# Side-chain substitutions in a minibinder against a ubiquinone methyltransferase

Our target was a protein from Hyphomicrobiales annotated as 3-demethylubiquinone-9 3-methyltransferase, possibly a single domain of it. The site combined a stretch of β-strands with a neighboring helical segment, and we approached it with a 68-residue minibinder. Every structure and outcome you will meet here was computed, not measured.

The target sequence: MKVLANIDFDGDCREAFTSYAEIVGGEIKAMISHRDMPGMAGDVQEDQKDRIIHAWIDIGDQALMGQDMQDFSGRKGMGVTVAADTKDEAKRIFDALADGGSVQIPFGEQPWSKGFGLLNDRWGVTWVIDTADAA

The starting binder: SSELGKLMIKVFNKLVTRGFLKGMTQEEIVKILNKVYDEVIERMKKEPMTEEEIEKLAEKLFEEGVNS

Folding the sequences together gives this model.
Amino acid sequence: MKVLANIDFDGDCREAFTSYAEIVGGEIKAMISHRDMPGMAGDVQEDQKDRIIHAWIDIGDQALMGQDMQDFSGRKGMGVTVAADTKDEAKRIFDALADGGSVQIPFGEQPWSKGFGLLNDRWGVTWVIDTADAA
Amino acid sequence: SSELGKLMIKVFNKLVTRGFLKGMTQEEIVKILNKVYDEVIERMKKEPMTEEEIEKLAEKLFEEGVNS
């Protein structure tokens, strides 16, 4: 069994997923637009052809999926958690994702974590950044 | 149409996921999906189909393409 997250966008999926892959050290396995599907592309307007039907990043043995949603109405009650192996890596990821966004809980020590923070990135995605190991 | 386009995108997103879980490349998946799209459109010219029927047809054609 595999469980994979899917993040919806309203036109920003390519830019966001390209940035995410760089930040977390992932590999882009798919970035499929309407333009890549000639038959189906004929059913959409030219300004919609570069919207992403499916994006896929491999992150070690895990993955993250995304798309530009046809009827996008925002995101509600969702977020992605990254539990980095070290506090220094968690801080780096936090700062990179927070660039151009907003910080809800500054990255720092908590009773349950050596390093924890909560942010909204520049595309409006909510991230929890935690440290997986006390050592 | 706009409604058919929306349905096909939802169905195709699911099928792309299945292809990657089977170890296929983007190129292999897209090639099959273009053929699936063309066949679904041809079938719809012959008879009206519900959304459920279109989805089942697309899934069947995708699996046939994967296994051929």

At the outset, the binder's first helix ran from the target's Gln70 and Asp71 across to the strand residues Ile32, His54 and Trp56. Its second helix met target Met31 and Ile32, then followed the segment containing Met37 and Met40. Each design was compared with the parent, meaning the best design up to that point.

## F12R/Q26D

We began with F12R/Q26D, which scored far below the parent. Binder Phe12, in the first helix, had rested against target Met37 and Met40. Gln26, in the second, had hydrogen-bonded to the target's Met31 backbone and touched Ile32. Placing charges against these nonpolar side chains may have been costly, but no reliable pose emerged to show it.

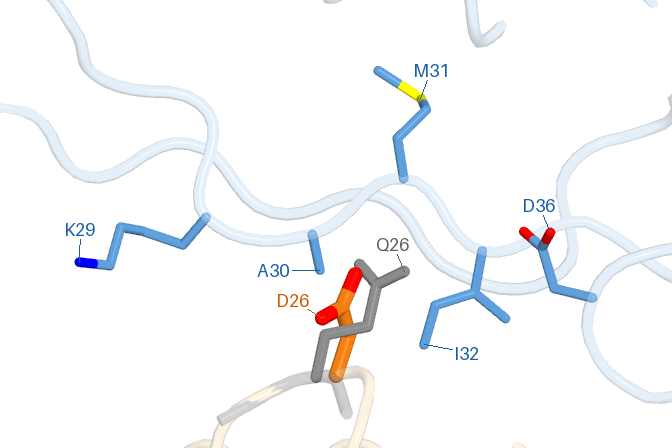
Q26D near target Met31 and Ile32, with the old side chain gray, the new one orange and target residues blue. Dashes in these pictures mark polar contacts in a single prediction; the text counts only contacts that most of the models share.

## Q26P/L33I

Q26P/L33I scored below the parent. Proline has no side-chain amide to replace Gln26's hydrogen bond, and β-branched isoleucine might fit target Met37 differently from Leu33. Both ideas remained conjecture, since the binder's placement was uncertain.

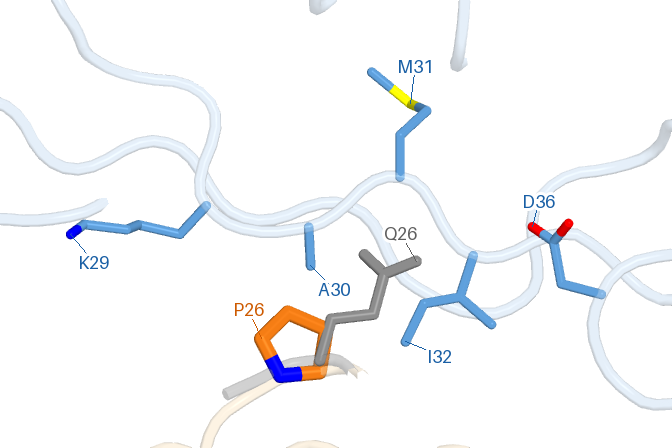
Q26P beside target Ala30, Met31 and Ile32.

## V16N/N34Y

With V16N/N34Y, the design came in below the parent. A polar amide replaced the valine lying against target Ile32 and His54, while a large ring replaced the asparagine beside target Met37. Without a trustworthy pose, we could not tell which mattered.

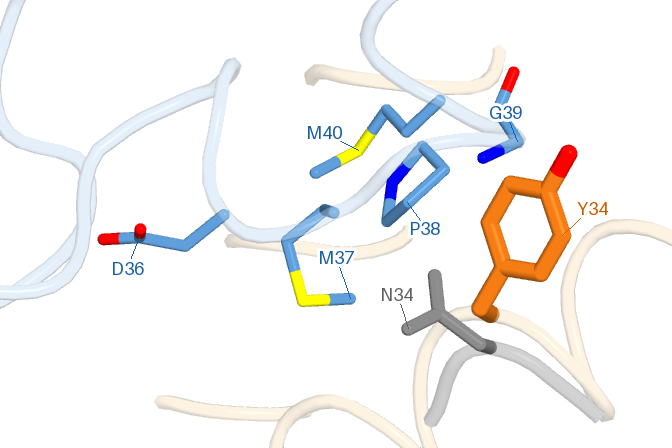
N34Y laid onto the earlier design's pose, near target Asp36, Met37 and Pro38.

## M8L/N13Q

M8L/N13Q scored above the parent and replaced it. Binder position 8 only grazed target Met40, before and after. Asn13 had hydrogen-bonded to target His54 and the Ile53 backbone; the longer Gln13 lay against Ile53 and Gln67 and bonded to the Asp68 backbone. Meanwhile, the salt bridge to target Asp71 passed from binder Lys6 to Lys10. Glutamine's reach was a plausible advantage, though it was never tested alone.

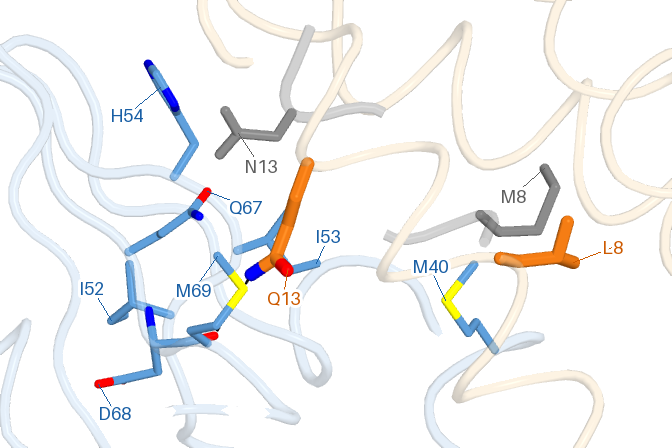
M8L/N13Q with target Met40, Ile53, His54, Gln67 and Asp68.

## G5L/F20I

Next came G5L/F20I, which scored above the parent and was carried forward. Gly5 had hardly reached the target, whereas leucine met its Met40 and Val44. At the other end of the first helix, Phe20 had covered target Ala30, Ile32, His54 and Trp56, and isoleucine kept only Trp56.

The smaller residue may have let its neighbors settle, since binder Val16 now touched target Ile32 and Leu21 touched Trp56. Leucine also suits a helix better than glycine, so either substitution could have helped.

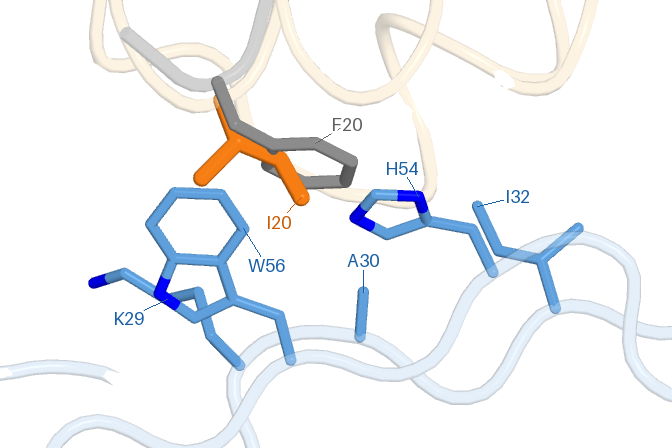
F20I among target Ala30, Ile32, His54 and Trp56.

## T17D/L21E

T17D/L21E scored above the parent and became the new one. Thr17 had touched target Met65; Asp17 instead hydrogen-bonded to His54 and lay against both it and Trp56. Glu21 preserved leucine's contact with target Trp56 and added a salt bridge to target Lys2. Notice how glutamate can do both jobs, with its methylene groups against a ring and its carboxylate reaching a charge.

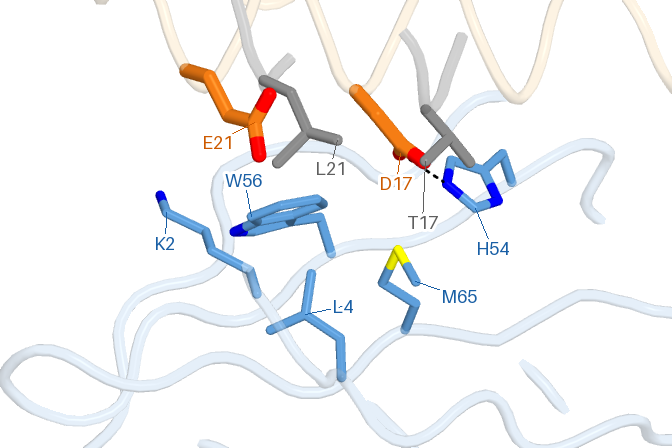
T17D/L21E with target Lys2, His54, Trp56 and Met65.

## L5F/I9L

L5F/I9L fell below the parent. Phe5 extended leucine's contact with target Met40 to His34 and Val44. Position 9, however, gave up target His34, Met40 and Gln70 for Ile53 alone, and binder Glu21 left target Trp56. The larger ring apparently did not make up for these losses.

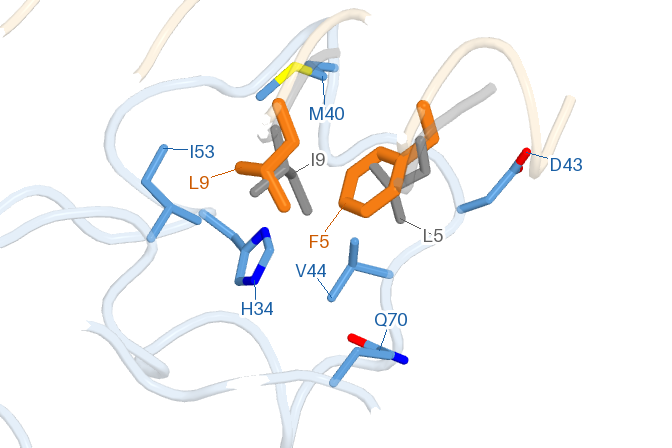
L5F/I9L with target His34, Met40, Val44, Ile53 and Gln70.

## N34F/Y37I

In the second helix, N34F/Y37I scored below the parent. Phe34 kept target Met37 and added Pro38, but could not reproduce the hydrogen bond that Asn34 made to the Asp36 backbone. Ile37 retained target Met40 while losing tyrosine's contact with Gly39. This stretch of exposed backbone may be poorly served by two purely nonpolar partners.

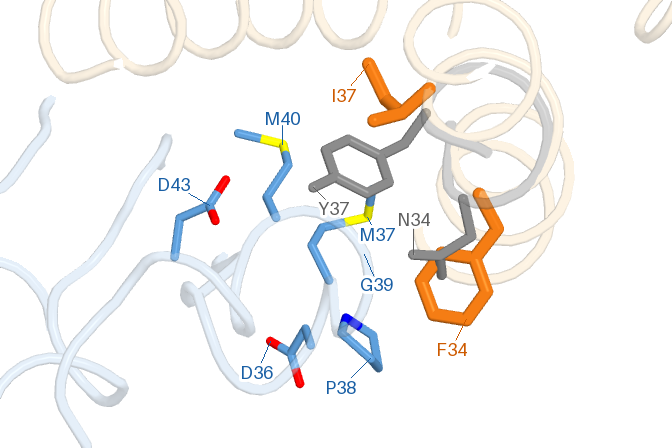
N34F/Y37I along target Asp36, Met37, Pro38, Gly39 and Met40.

## D17E/E21D

Exchanging the two acids, D17E/E21D, put the design far below the parent. The longer Glu17 touched target Trp56 and Met65 but lost the hydrogen bond to His54. The shorter Asp21 still paired with target Lys2, yet no longer lay against Trp56. Net charge was unchanged, which pointed to side-chain reach.

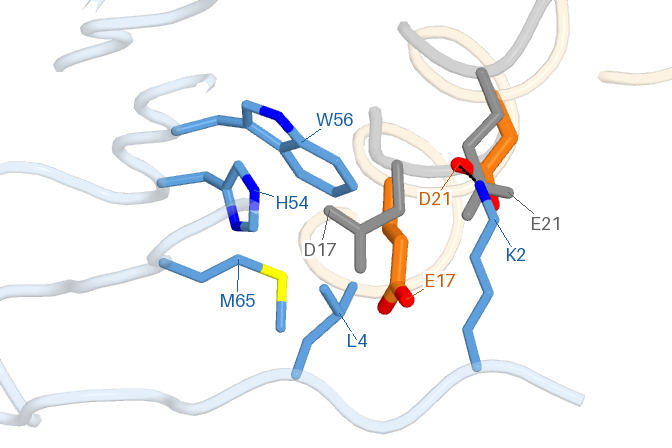
D17E/E21D with target Lys2, His54, Trp56 and Met65.

## L8F/Q13M

L8F/Q13M scored below the parent. Phe8 made proper contact with target Met40, which leucine had merely brushed. Met13 rested on target Ile53 and His54, but lacked the amide through which Gln13, in this parent, bonded to the Ile53 backbone. Extra nonpolar contact seemed a poor trade for that bond.

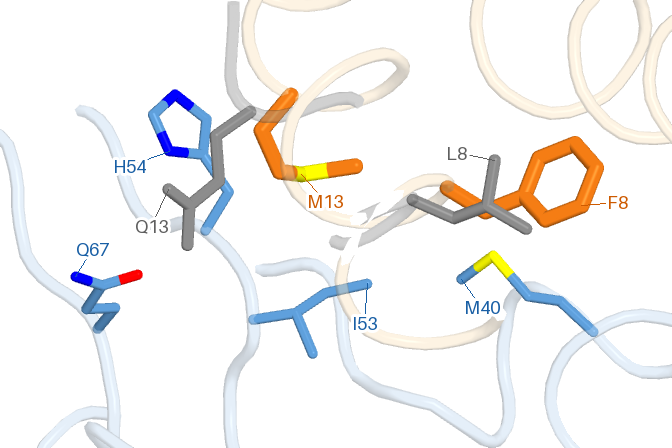
L8F/Q13M with target Met40, Ile53, His54 and Gln67.

## E21D/L33F

The pair E21D/L33F landed far below the parent. Again Asp21 held the salt bridge to target Lys2 and missed Trp56. Phe33 reached target Met40 as well as Met37, while binder Phe12 lost Met40, perhaps through crowding. Both designs carrying Asp21 had now dropped steeply, although each had a second substitution.

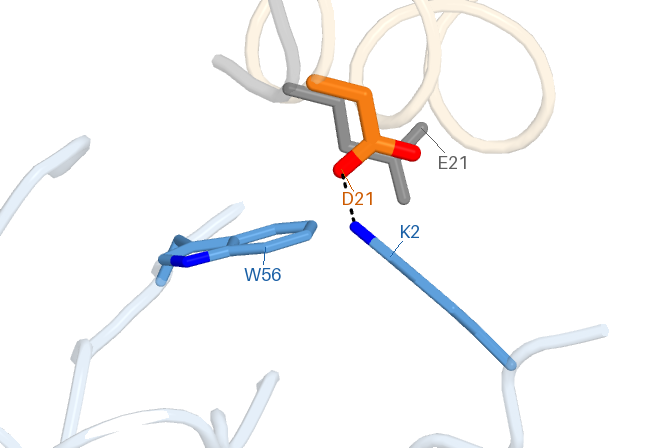
E21D beside target Lys2 and Trp56.

## L5V/Q26K

L5V/Q26K scored below the parent. The shorter Val5 scarcely reached target Met40. Lys26 lost glutamine's hydrogen bond to the target's Met31 backbone and its contact with Ile32, only skimming the like-charged Lys29. Each helix had thus given up a foothold.

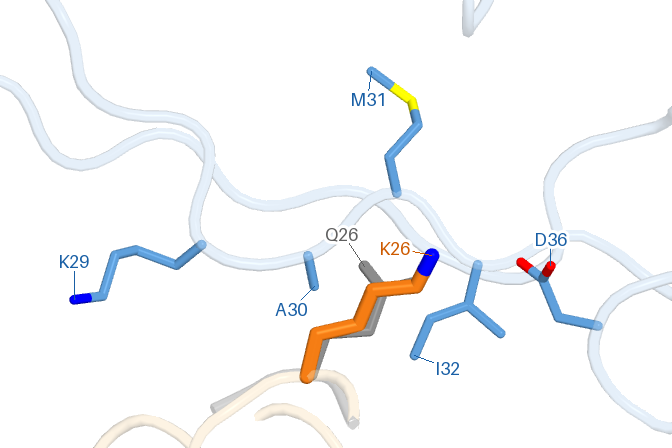
Q26K near target Lys29, Met31 and Ile32.

## V16R/Y37R

Two arginines, V16R/Y37R, left the design far below the parent. Val16 had fitted against target Ile32 and His54, and Tyr37 against Gly39 and Met40. Long, charged side chains may have been hard to accommodate there, but the prediction gave no dependable arrangement to inspect.

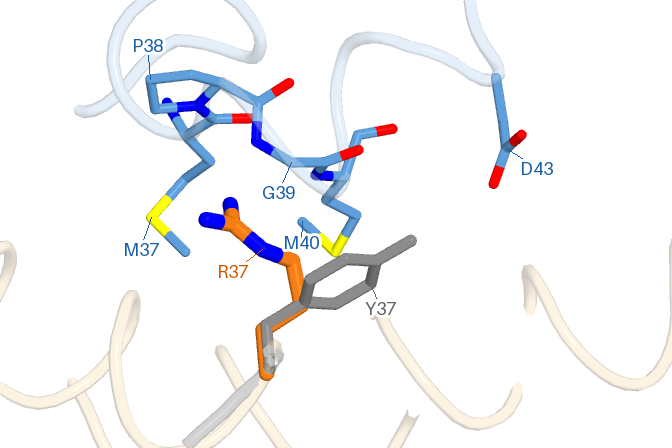
Y37R laid onto the earlier design's pose, near target Gly39, Met40 and Asp43.

## F12N/L33Y

F12N/L33Y scored far below the parent. Where Phe12 had covered target Met37 and Met40, the small, polar asparagine made only glancing contact with Met37 and Ile53. Tyr33 touched both methionines, where leucine had touched only Met37. A ring supplied from the second helix apparently could not stand in for one on the first.

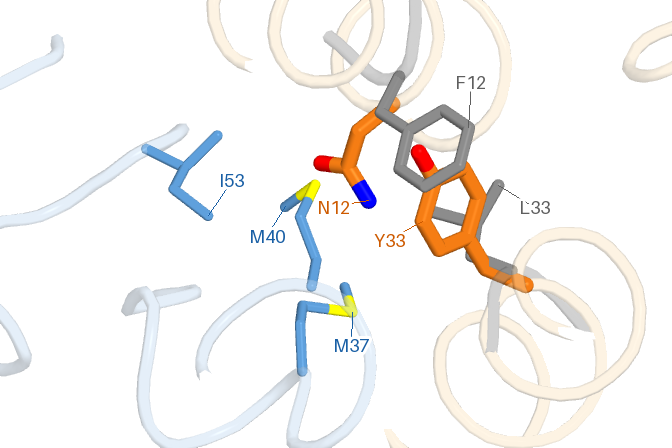
F12N/L33Y with target Met37, Met40 and Ile53.

## L5V/I20R

For L5V/I20R, the result was far below the parent. Val5 touched target Asp43 instead of Met40. Arg20 kept target Trp56 but exchanged Lys29 for His54, against which binder Gln13 and Asp17 no longer packed. Arginine may have intruded on their space while bringing positive charge near the target's lysine.

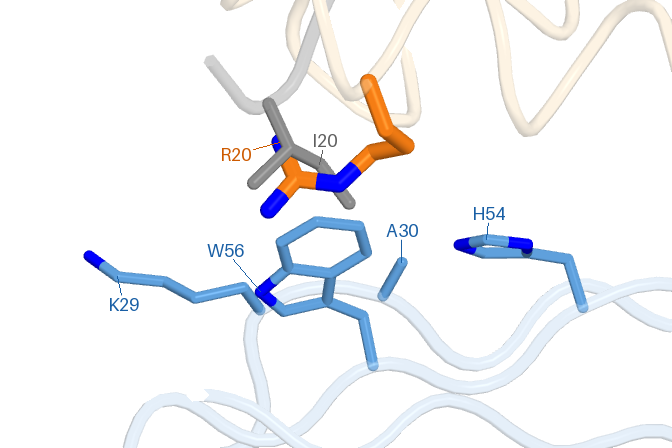
I20R among target Lys29, His54 and Trp56.

## D17I/Y37F

D17I/Y37F scored about level with the parent, which we kept. Ile17 lost the hydrogen bond to target His54 but lay against His54, Trp56 and Met65. Phe37 retained target Met40 without Gly39. Nonpolar contact may have compensated for the lost bond, or the two substitutions may have offset each other.

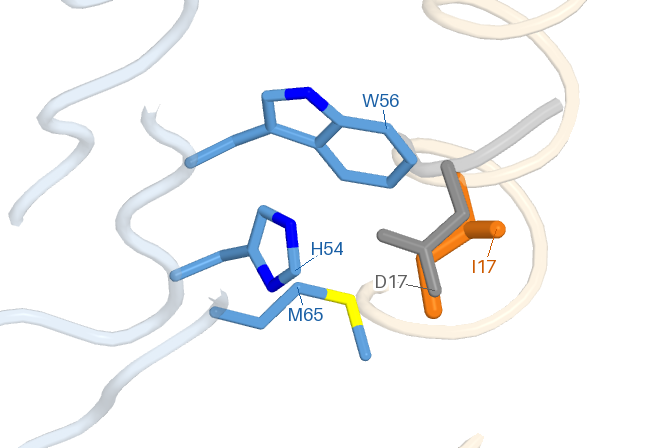
D17I with target His54, Trp56 and Met65.

## K6Y/I20A

K6Y/I20A dropped far below the parent. Lys6 had formed a salt bridge with target Asp71, and the uncharged tyrosine only brushed Gln70. Ala20 still touched target Trp56 but lost Lys29, and binder Glu21 slipped off Trp56. The first helix was probably less well held at both ends.

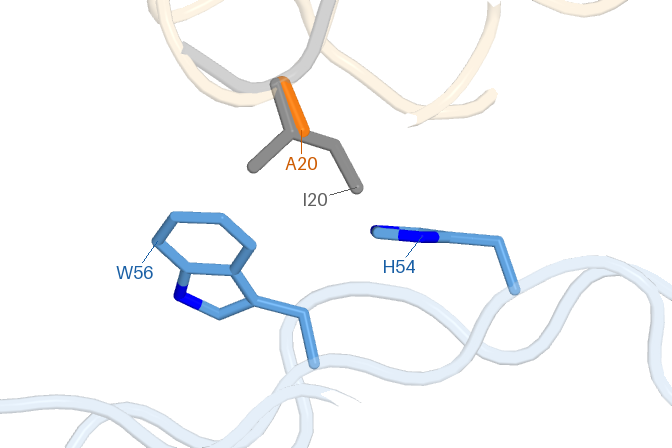
I20A near target His54 and Trp56, with the old binder laid onto the new pose.

## Q26W/N34L

Q26W/N34L scored far below the parent. Trp26 spread over target Lys29, Ala30, Met31 and Ile32, and Leu34 touched Met37 and Pro38. Both substitutions broadened contact, but each removed a hydrogen bond to the target's backbone, at Met31 and Asp36 respectively. Losing that pair of bonds was a plausible cause of the decline.

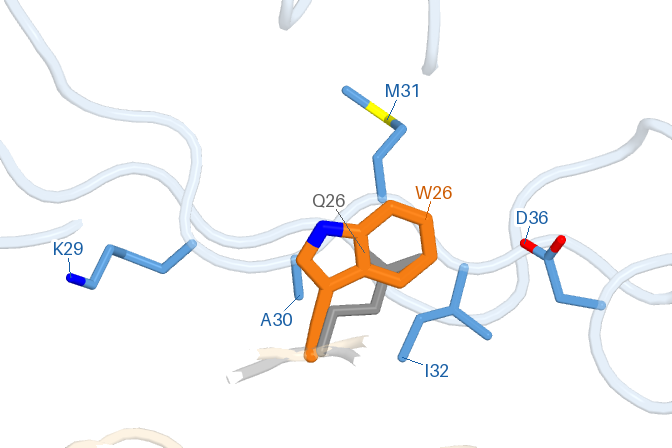
Q26W against target Lys29, Ala30, Met31 and Ile32.

## The resulting binder

The best design was the one reached with T17D/L21E. It carried G5L/M8L/N13Q/T17D/F20I/L21E, all in the first helix, and scored far above the start, with a confidently predicted interface.

Its sequence: SSELLKLLIKVFQKLVDRGIEKGMTQEEIVKILNKVYDEVIERMKKEPMTEEEIEKLAEKLFEEGVNS

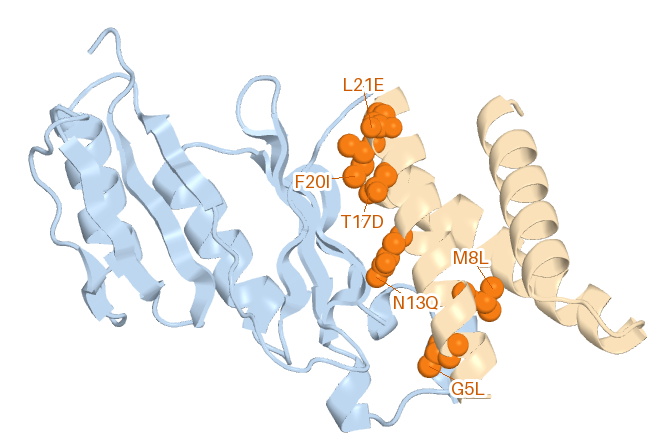
The whole final complex, with the target pale blue, the binder pale orange and side chains that differ from the start as orange spheres.

## What this target wanted

Because substitutions came in pairs, what we learned about any single position was an inference. With that caution, the predictions favored a nonpolar center: binder Leu5, Ile9, Phe12 and Leu33 over the target's Met37 and Met40, and Val16 against its Ile32 and His54. Binder position 37 seemed best kept aromatic, and position 20 suited a medium-sized hydrophobe beside target Trp56.

Around that center, they favored polar side chains of the right length. The binder's Gln13, Gln26 and Asn34 offered amides to the target's backbone at Ile53, Met31 and Asp36. Binder Lys6 paired with target Asp71, and Glu21 reached target Lys2 while lying against Trp56. Position 17 accepted an aspartate bonded to target His54 or, alongside Phe37, an isoleucine.

The predictions disfavored designs with polar or charged residues at binder positions 12 and 16, arginine or alanine at 20, the shorter aspartate at 21, or larger rings at 33. They also repeatedly disfavored trading a hydrogen bond to the target's backbone for more nonpolar bulk, even when the new side chain touched more of the target.